Researcher: A phenylalanine stands out at this site, on a strand of the target, a MoaD/ThiS family protein, amid aliphatic side chains with charged loops nearby. The binder is a nanobody, and both chains are numbered sequentially, without an antibody scheme.

Target: MSNVSVKVLLFATFRKKYGSKELTIECDGTLKGLIESASRILGGEFYSDVYNSERGMVRDDLIFTVNGRNIKDLKGDIELKDGDVVAIFPPLAGGINSSKLIEV

Starting binder: QVQLVESGGGLVQAGGSLRLSCAASGRTSNIILMGWFRQAPGKERDIVAAIFTFDDKTYYADSVKGRFTISRDNAKNTVYLQMNSLKPEDTAVYYCNAIVWDPEHRAFYDSWGQGTQVTVSS

The two are predicted to dock like this:
């Protein structure tokens, strides 16, 4: 196992809640490992915001992309590599209340 | 790179309707999200509506929900904002925005149109 360095971009309400739009995370290359490592920096609430531990997967009500591709469109096990860019958009069903929530 | 050009703004009486268009050109296959923002004088730019290219899921600001509709054409290079039941409070410059993946730089960037003025008279 080798750790990889992954850039994590937060959008929408996650930016406001966590006070950051970008993080660089060292992780084991799994989605769960990335989210766990990010949670150690952002706080444990981040884990439950993004990961469904009962189903062992990223929550299906948000948009989660790897290098511009939605993970729902990727087949098989997802392996993150050094320099990958992950972008996370929280659930946006319903209204959108701030222009800063989706801007890069 | 992606370029965005808005059209359709103008002057309309309260209760009236306008339809804004935003034509995208360039590397449009890399667009993941398109949206409309607006900025009234002395105020911050606010989101109005957004649409994801992945699944055409749409999102609206509470202040426009039920009155405005965002949509894409069949070619998916143009987005529209149908604005009905317009109020003086909707007066603003409306900007089209796209969030675009740049695979060469492994980064997202915003592309913005020039803006189109919407003025709603009472």
């Amino acid at each position: 196992m080798s750790n990889v360095s992954v850039k994590v971009l937060l959008f929408a309400t996650f930016r406001k809640k966590y006070g950051s739009k970008e993080l660089t995370i060292e992780c084991d290359g799994t989605l769960k490992g990335l989210i766990e490592s990010a949670s150690r920096i952002l706080g444990g609430e981040f884990y439950s915001d993004v990961y469904n531990s009962e189903r062992g997967m990223v929550r299906d009500d948000l948009i989660f992309t790897v290098n511009g591709r939605n993970i729902k469109d990727l087949k098989g096990d997802i392996e993150l590599k050094d320099g990958d860019v992950v972008a996370i958009f929280p659930p946006l069903a319903g209204g959108i209340n701030s222009s800063k929530l989706i801007e890069v | 790179q992606v370029q965005l050009v808005e059209s359709g703004g103008g002057l309309v009486q309260a209760g009236g309707s306008l339809r804004l268009s935003c034509a995208a050109s360039g590397r449009t296959s890399n667009i993941i999200l398109m949206g409309w923002f607006r900025q009234a004088p002395g105020k911050e730019r606010d989101i109005v509506a957004a649409i994801f290219t992945f699944d055409d899921k749409t999102y609206y600001a509470d202040s426009v929900k039920g009155r405005f509709t965002i949509s894409r054409d069949n070619a998916k290079n143009t987005v529209y904002l149908q604005m009905n039941s317009l109020k003086p409070e909707d007066t603003a410059v409306y900007y089209c925005n796209a969030i675009v993946w740049d695979p060469e730089h492994r980064a997202f960037y915003d592309s913005w149109g020039q803006g189109t003025q919407v003025t709603v008279s009472s």

Modeller: That residue is the target's Phe89. All the structures and binding effects here come from computation, not measurement. Each variant is compared with the parent sequence, the best design up to that point.

Researcher: Do Ile32Met and Arg106Ser together disrupt the binder's association with the target?

Modeller: Yes, severely, in the prediction: no reliable complex forms. Ile32 in CDR1 rests on the target's Phe89, while Arg106 in CDR3 hydrogen-bonds to the target's Gly83 backbone and pairs with Asp84. Serine is too short to do the same, but this variant cannot separate the two changes.

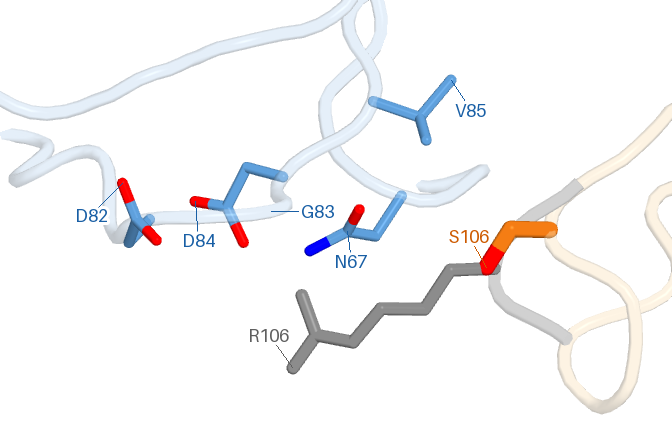
Arg106Ser near the target's Gly83, Asp84 and Val85, with the old side chain gray, the new one orange and target residues blue. Each close-up shows one of several predicted models, with close polar atoms joined by dashes; only those that persist from model to model count as bonds in the text.

Researcher: With Asp56Gly, would the complex be more or less stable?

Modeller: Less stable, as modelled. Neither residue at this CDR2 position holds a contact with the target, though the binder's Ile99 loses the target's Val104. Glycine may loosen the loop, but the contacts give no clear explanation.

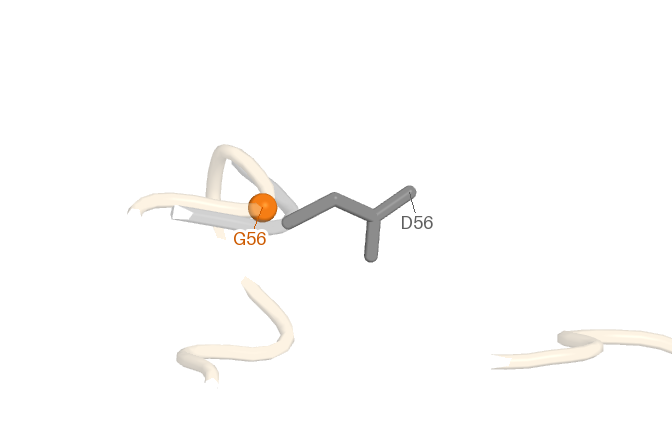
Asp56Gly, with no target residue close enough to draw.

Researcher: Quick question: does Phe52Asn make the binder bind better?

Modeller: Yes, predicted binding rises sharply, and the change is kept. Phe52 in CDR2 lies against the target's Ile63, Phe89 and Leu92, whereas asparagine touches only Ile63. The binder's Phe54 moves from the target's Ile63 and Thr65 to Lys72 and Asp73, and its Asp55 gains a salt bridge to Lys72. The smaller residue may let the loop settle better, despite giving up hydrophobic contact.

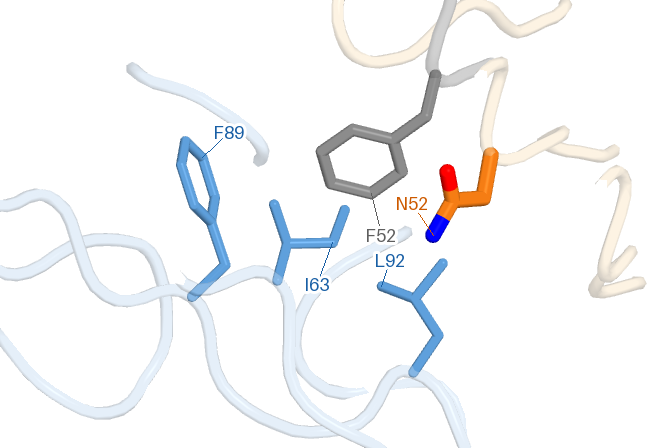
Phe52Asn beside the target's Ile63, Phe89 and Leu92.

Researcher: Assuming the Leu33Gly variant were built, would it beat the parent sequence?

Modeller: Probably not; it is predicted to fall far short, with no dependable binding arrangement. Leu33 in CDR1 nestles among the target's Ile63, Leu92 and Leu101. Removing its side chain presumably leaves a gap in that hydrophobic cluster.

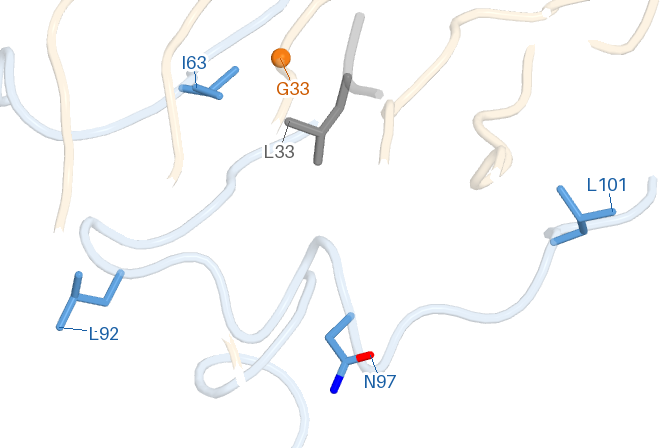
Leu33Gly with the target's Ile63, Leu92 and Leu101.

Researcher: Verdict on Met34Val?

Modeller: Neutral, by prediction, so methionine stays. This CDR1 residue has no lasting target contact, and valine only grazes the target's Leu101. Elsewhere, the binder's Arg45 gains a hydrogen bond to the target's Ser99 backbone and its Asn52 loses Ile63, among shifts that bring no net benefit.

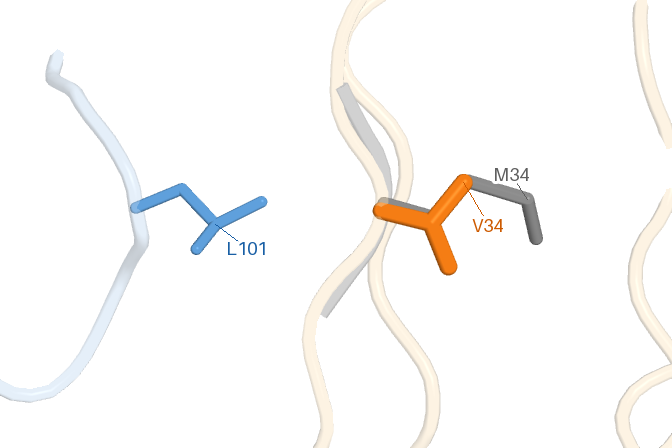
Met34Val near the target's Leu101.

Researcher: Does Phe108Glu disrupt association?

Modeller: Yes, predicted association is badly disrupted, leaving no trustworthy docked structure. Phe108 in CDR3 covers the target's Leu9, Phe11 and Ala87. Those nonpolar strand residues offer a carboxylate nothing to replace the water it would shed on burial, which likely explains the loss.

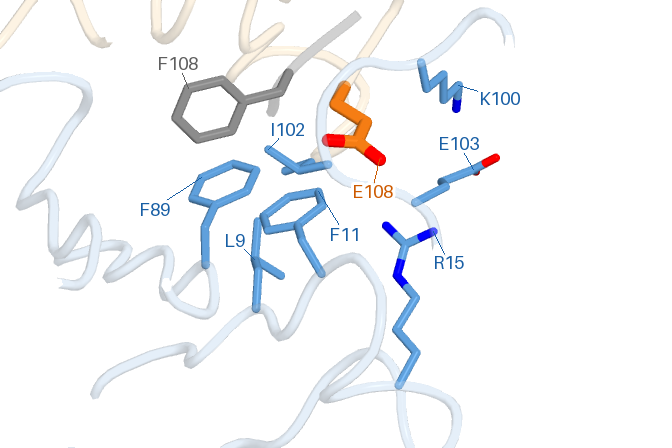
Phe108Glu with target residues including Leu9, Phe11 and Phe89.

Researcher: If Ile99Val went in, would the complex be more or less stable?

Modeller: About equally stable in the model, so isoleucine remains. Either residue at this CDR3 position meets the target's Phe89, Leu101 and Ile102. Valine is also branched and hydrophobic, and the missing carbon seems dispensable.

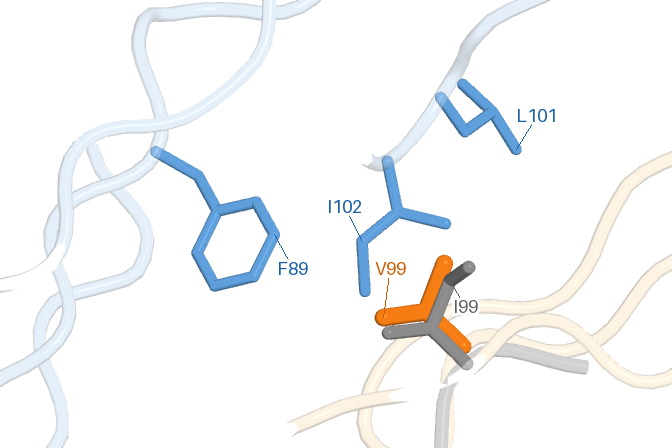
Ile99Val against the target's Phe89, Leu101 and Ile102.

Researcher: Does Asp110Tyr improve binding?

Modeller: No, it is predicted to bind worse. Asp110 in CDR3 leans on the target's Ile102. Tyrosine adds hydrogen bonds to the backbone of Ile102 and Glu103 and packs along Ile102 to Val104. However, the binder's Leu33 and Ile99 both lose the target's Leu101, and the Asp55 salt bridge goes. The large ring may win its local contacts at the expense of the wider fit.

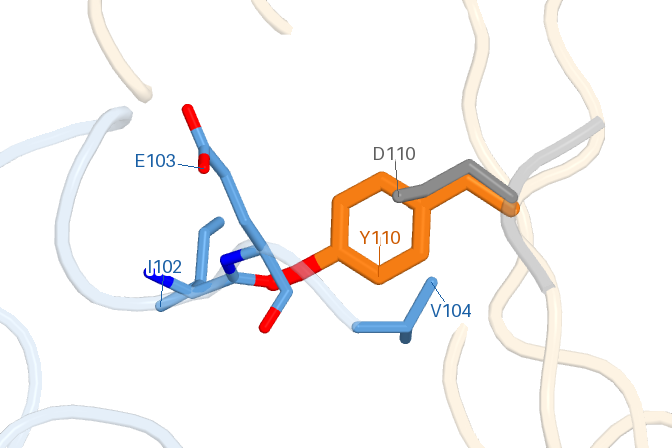
Asp110Tyr alongside the target's Ile102, Glu103 and Val104.

Researcher: Would an Asp110Asn variant beat the parent sequence?

Modeller: Most likely, yes; it is predicted to bind better and becomes the parent sequence. Asparagine keeps the packing on the target's Ile102 and hydrogen-bonds to its backbone. The binder's framework closes in too, with Trp112 reaching Ile102 and Phe37 switching there from Leu101. Tyrosine also bonds to this backbone, so the advantage probably lies in doing so with a compact, neutral side chain.

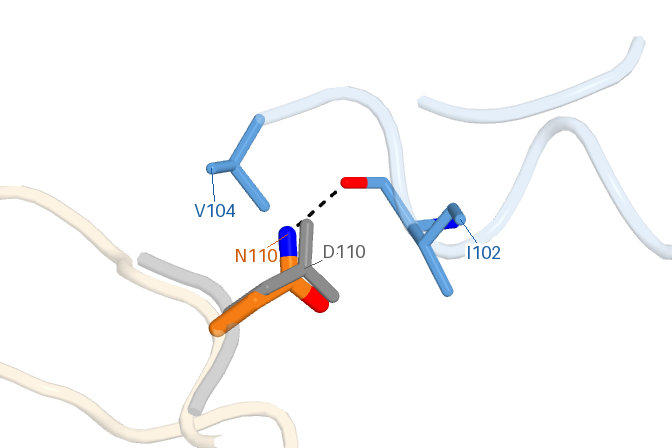
Asp110Asn near the target's Ile102 and Val104.

Researcher: Verdict on Leu33Pro with Phe108Asp?

Modeller: Strongly detrimental in the prediction, with no credible complex. Leu33 in this parent sequence touches the target's Ile63 and Leu92, and Phe108 spans Leu9, Phe11, Ala87 and Val104. Proline constrains the backbone and aspartate brings charge to a greasy surface, so either could be responsible.

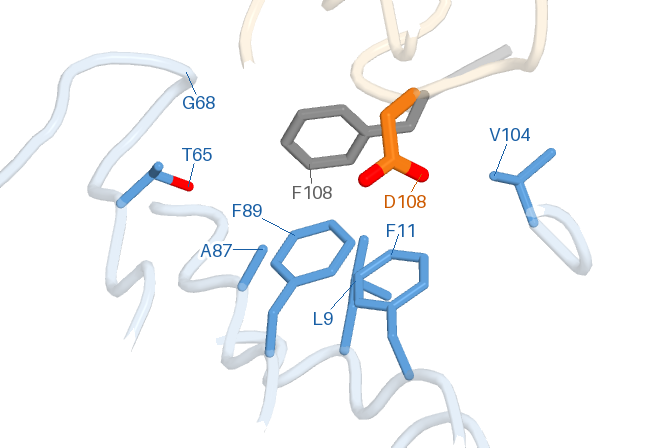
Phe108Asp, laid onto the parent sequence's pose, with the target's Leu9, Phe11, Ala87 and Val104.

Researcher: Does Ile32Val with Phe108Pro disrupt association?

Modeller: Yes, the predicted loss is large, and the binder finds no convincing position. Valine shortens the side chain that meets the target's Phe89, while proline removes the ring over Leu9 and Phe11 and may bend CDR3. Given the other results at 108, I suspect the proline, but it is not isolated here.

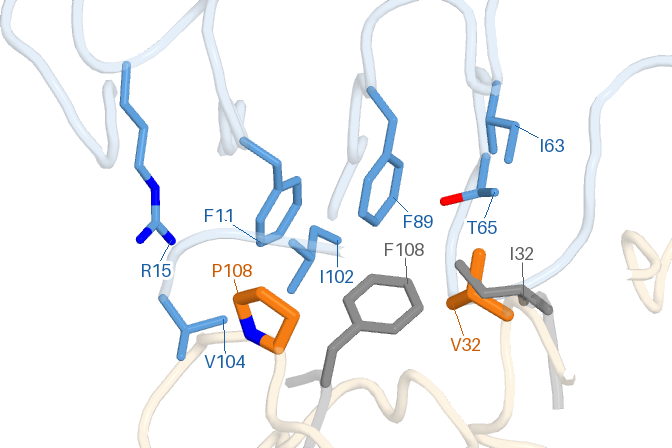
Phe108Pro and Ile32Val with target residues including Phe11, Ile63 and Phe89.

Researcher: With Thr53Ala and Lys57Arg, would the complex be more or less stable?

Modeller: More stable, as computed, and both CDR2 changes carry forward. Position 53 has no steady target contact either way. Lys57 only brushes the target's Asp60, whereas arginine forms a salt bridge with it, hydrogen-bonds to its backbone and packs against Asp61, although it also approaches the positive Lys72. The binder's Phe54 returns from Lys72 and Asp73 to Ile63, and its Ile99 regains Val104. Arginine's broad guanidinium group plausibly suits this acidic loop, but alanine may contribute too.

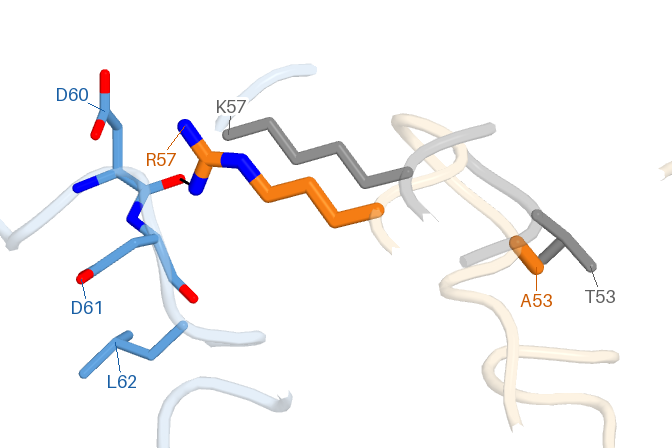
Lys57Arg and Thr53Ala by the target's Asp60, Asp61 and Leu62.

Researcher: Quick question: does Arg106Ser alone make it bind better?

Modeller: No, predicted binding is worse. Here Arg106 hydrogen-bonds to the target's Asn67 and the Gly83 backbone while lying along Val85. Serine loses both bonds and scarcely reaches Val85, suggesting that this position needs length as well as polarity.

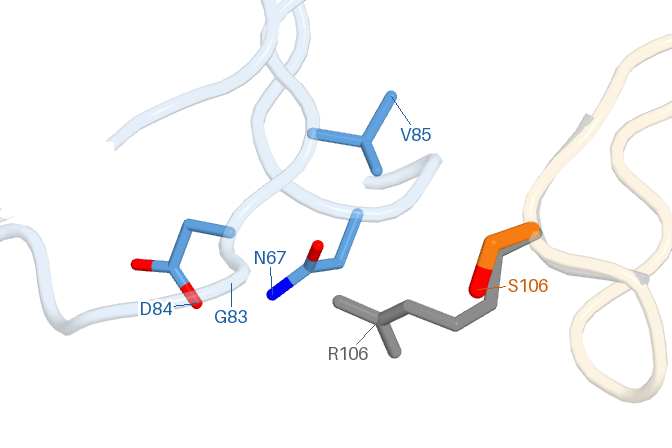
Arg106Ser with the target's Asn67, Gly83, Asp84 and Val85.

Researcher: If the Tyr59Phe variant were built, would it beat the parent sequence?

Modeller: Probably not; they are predicted to be even, and tyrosine stays. Tyr59 in CDR2 contacts the target's Leu92 and Ile96. Phenylalanine keeps only Leu92, while the binder's Phe37 picks up Leu101. The hydroxyl appears to add little.

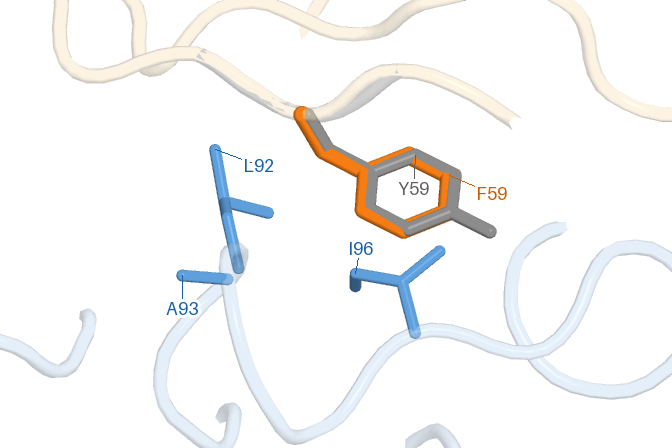
Tyr59Phe near the target's Leu92, Ala93 and Ile96.

Researcher: Verdict on Phe108Glu in the current parent sequence?

Modeller: Heavily detrimental, again yielding no reliable predicted complex. The ring it removes covers the target's Leu9, Phe11, Ala87 and Val104. The gains elsewhere in the binder apparently cannot compensate for placing a charge on that patch.

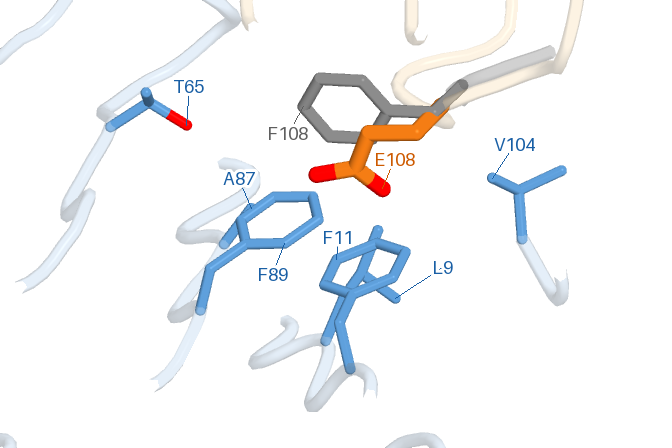
Phe108Glu, laid onto the parent sequence's pose, with the target's Leu9, Phe11, Ala87 and Val104.

Researcher: Does Phe54Tyr disrupt association?

Modeller: No, predicted association is essentially unaffected, and phenylalanine is retained. Phe54 in CDR2 sits on the target's Ile63, Thr65 and Asn70. Tyrosine lies against Asn70, Lys72 and Asp73 and hydrogen-bonds to the Lys72 backbone, seemingly an even trade for a more polar resting place.

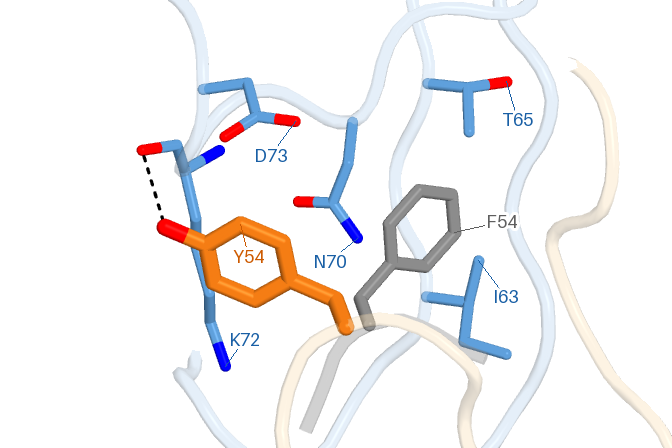
Phe54Tyr among the target's Ile63, Thr65, Asn70, Lys72 and Asp73.

Researcher: Would Tyr109Leu make the complex more or less stable?

Modeller: About equally stable in the prediction, so the parent sequence stands. Both side chains at this CDR3 position merely skim the target's Val104, so there is probably little to gain or lose.

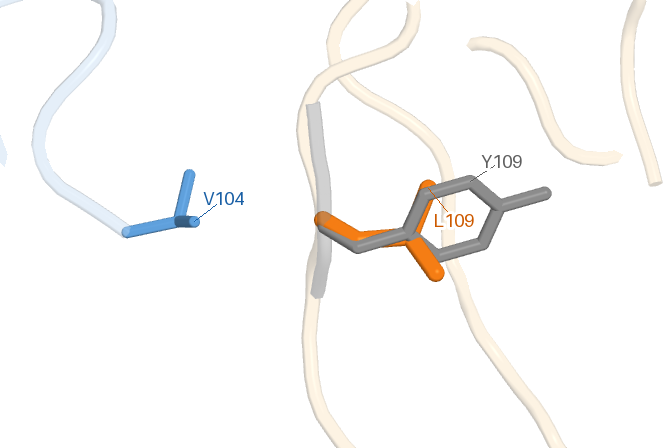
Tyr109Leu near the target's Val104.

Researcher: Does Asp55Tyr with Tyr59Met improve binding?

Modeller: No, modelled binding falls. In CDR2, Tyr55 gives up the salt bridge to the target's Lys72, packing against it instead and hydrogen-bonding to the backbone of Asp60 and Leu62. Met59 keeps the target's Leu92 but loses Ile96. Phenylalanine at 59 loses that same contact harmlessly, which points toward the salt bridge, though losing the ring at 59 could also matter.

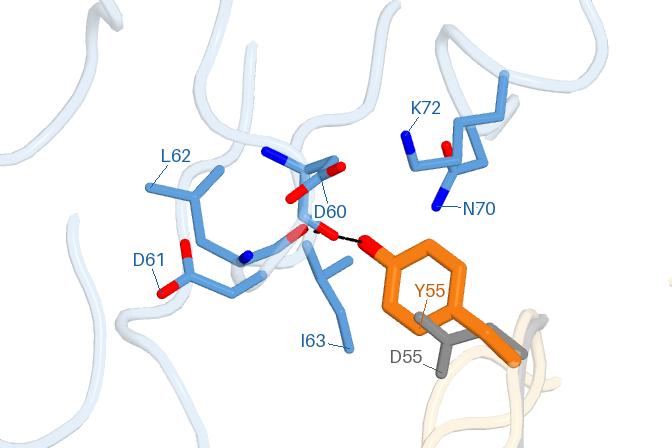
Asp55Tyr with target residues including Asp60, Leu62 and Lys72.

Researcher: Assuming a variant with Leu33Phe and Arg106Asn were built, would it beat the parent sequence?

Modeller: Probably not; it is expected to fall well short. Leu33 touches the target's Leu92 and Leu101, while phenylalanine leaves Leu101 and meets Ile63, Phe89 and Leu92. Asn106 keeps the target's Val85 but loses the hydrogen bonds to Asn67 and Gly83. Crowding at 33 and shorter reach at 106 may both contribute.

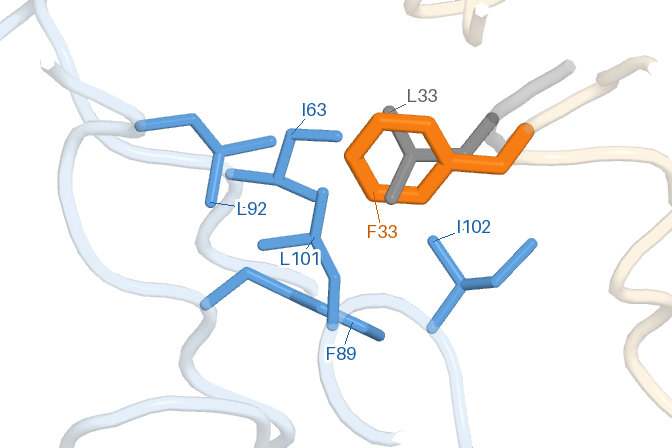
Leu33Phe with the target's Ile63, Phe89, Leu92, Leu101 and Ile102.

Researcher: Which design comes out best overall?

Modeller: The one carrying Phe52Asn, Thr53Ala, Lys57Arg and Asp110Asn. It is predicted to bind far better than the starting binder, with a confidently modelled interface.

Best design: QVQLVESGGGLVQAGGSLRLSCAASGRTSNIILMGWFRQAPGKERDIVAAINAFDDRTYYADSVKGRFTISRDNAKNTVYLQMNSLKPEDTAVYYCNAIVWDPEHRAFYNSWGQGTQVTVSS

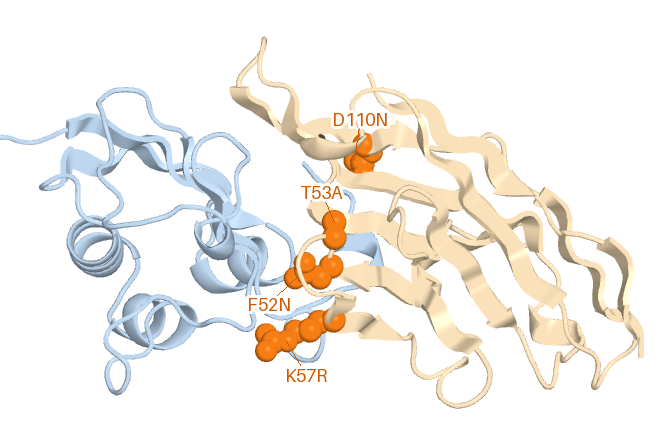
The whole final complex, with the target pale blue, the binder pale orange and side chains that differ from the start as orange spheres.

Researcher: What does this target want from a binder?

Modeller: The predictions favor a well-fitted hydrophobic centre. The binder's Phe108 covers the target's Leu9, Phe11 and Ala87, and its Leu33 meets Leu92 and Leu101; each has a single substitution that is very costly. The binder's Ile32 and Ile99 lie on Phe89, with valine serving equally at 99. Trp101 covers the target's Asn67, Gly68 and Val85, though no variant tests it.

Around that centre, they favor polar side chains of the right size: asparagine rather than phenylalanine at 52, asparagine at 110 for the target's Ile102 backbone, and a long arginine at 106 reaching Asn67 and Gly83. Arg57 facing the target's Asp60 and Asp55 facing Lys72 also look useful, although that evidence comes from paired changes. Phenylalanine and tyrosine do equally well at 54 and 59, and positions 34 and 109 tolerate the swaps tried.

They argue against an acidic residue at 108, glycine at 33 or 56, serine at 106 and a bulky ring at 110. Added contacts at one position seem to help only when the rest of the binder still fits.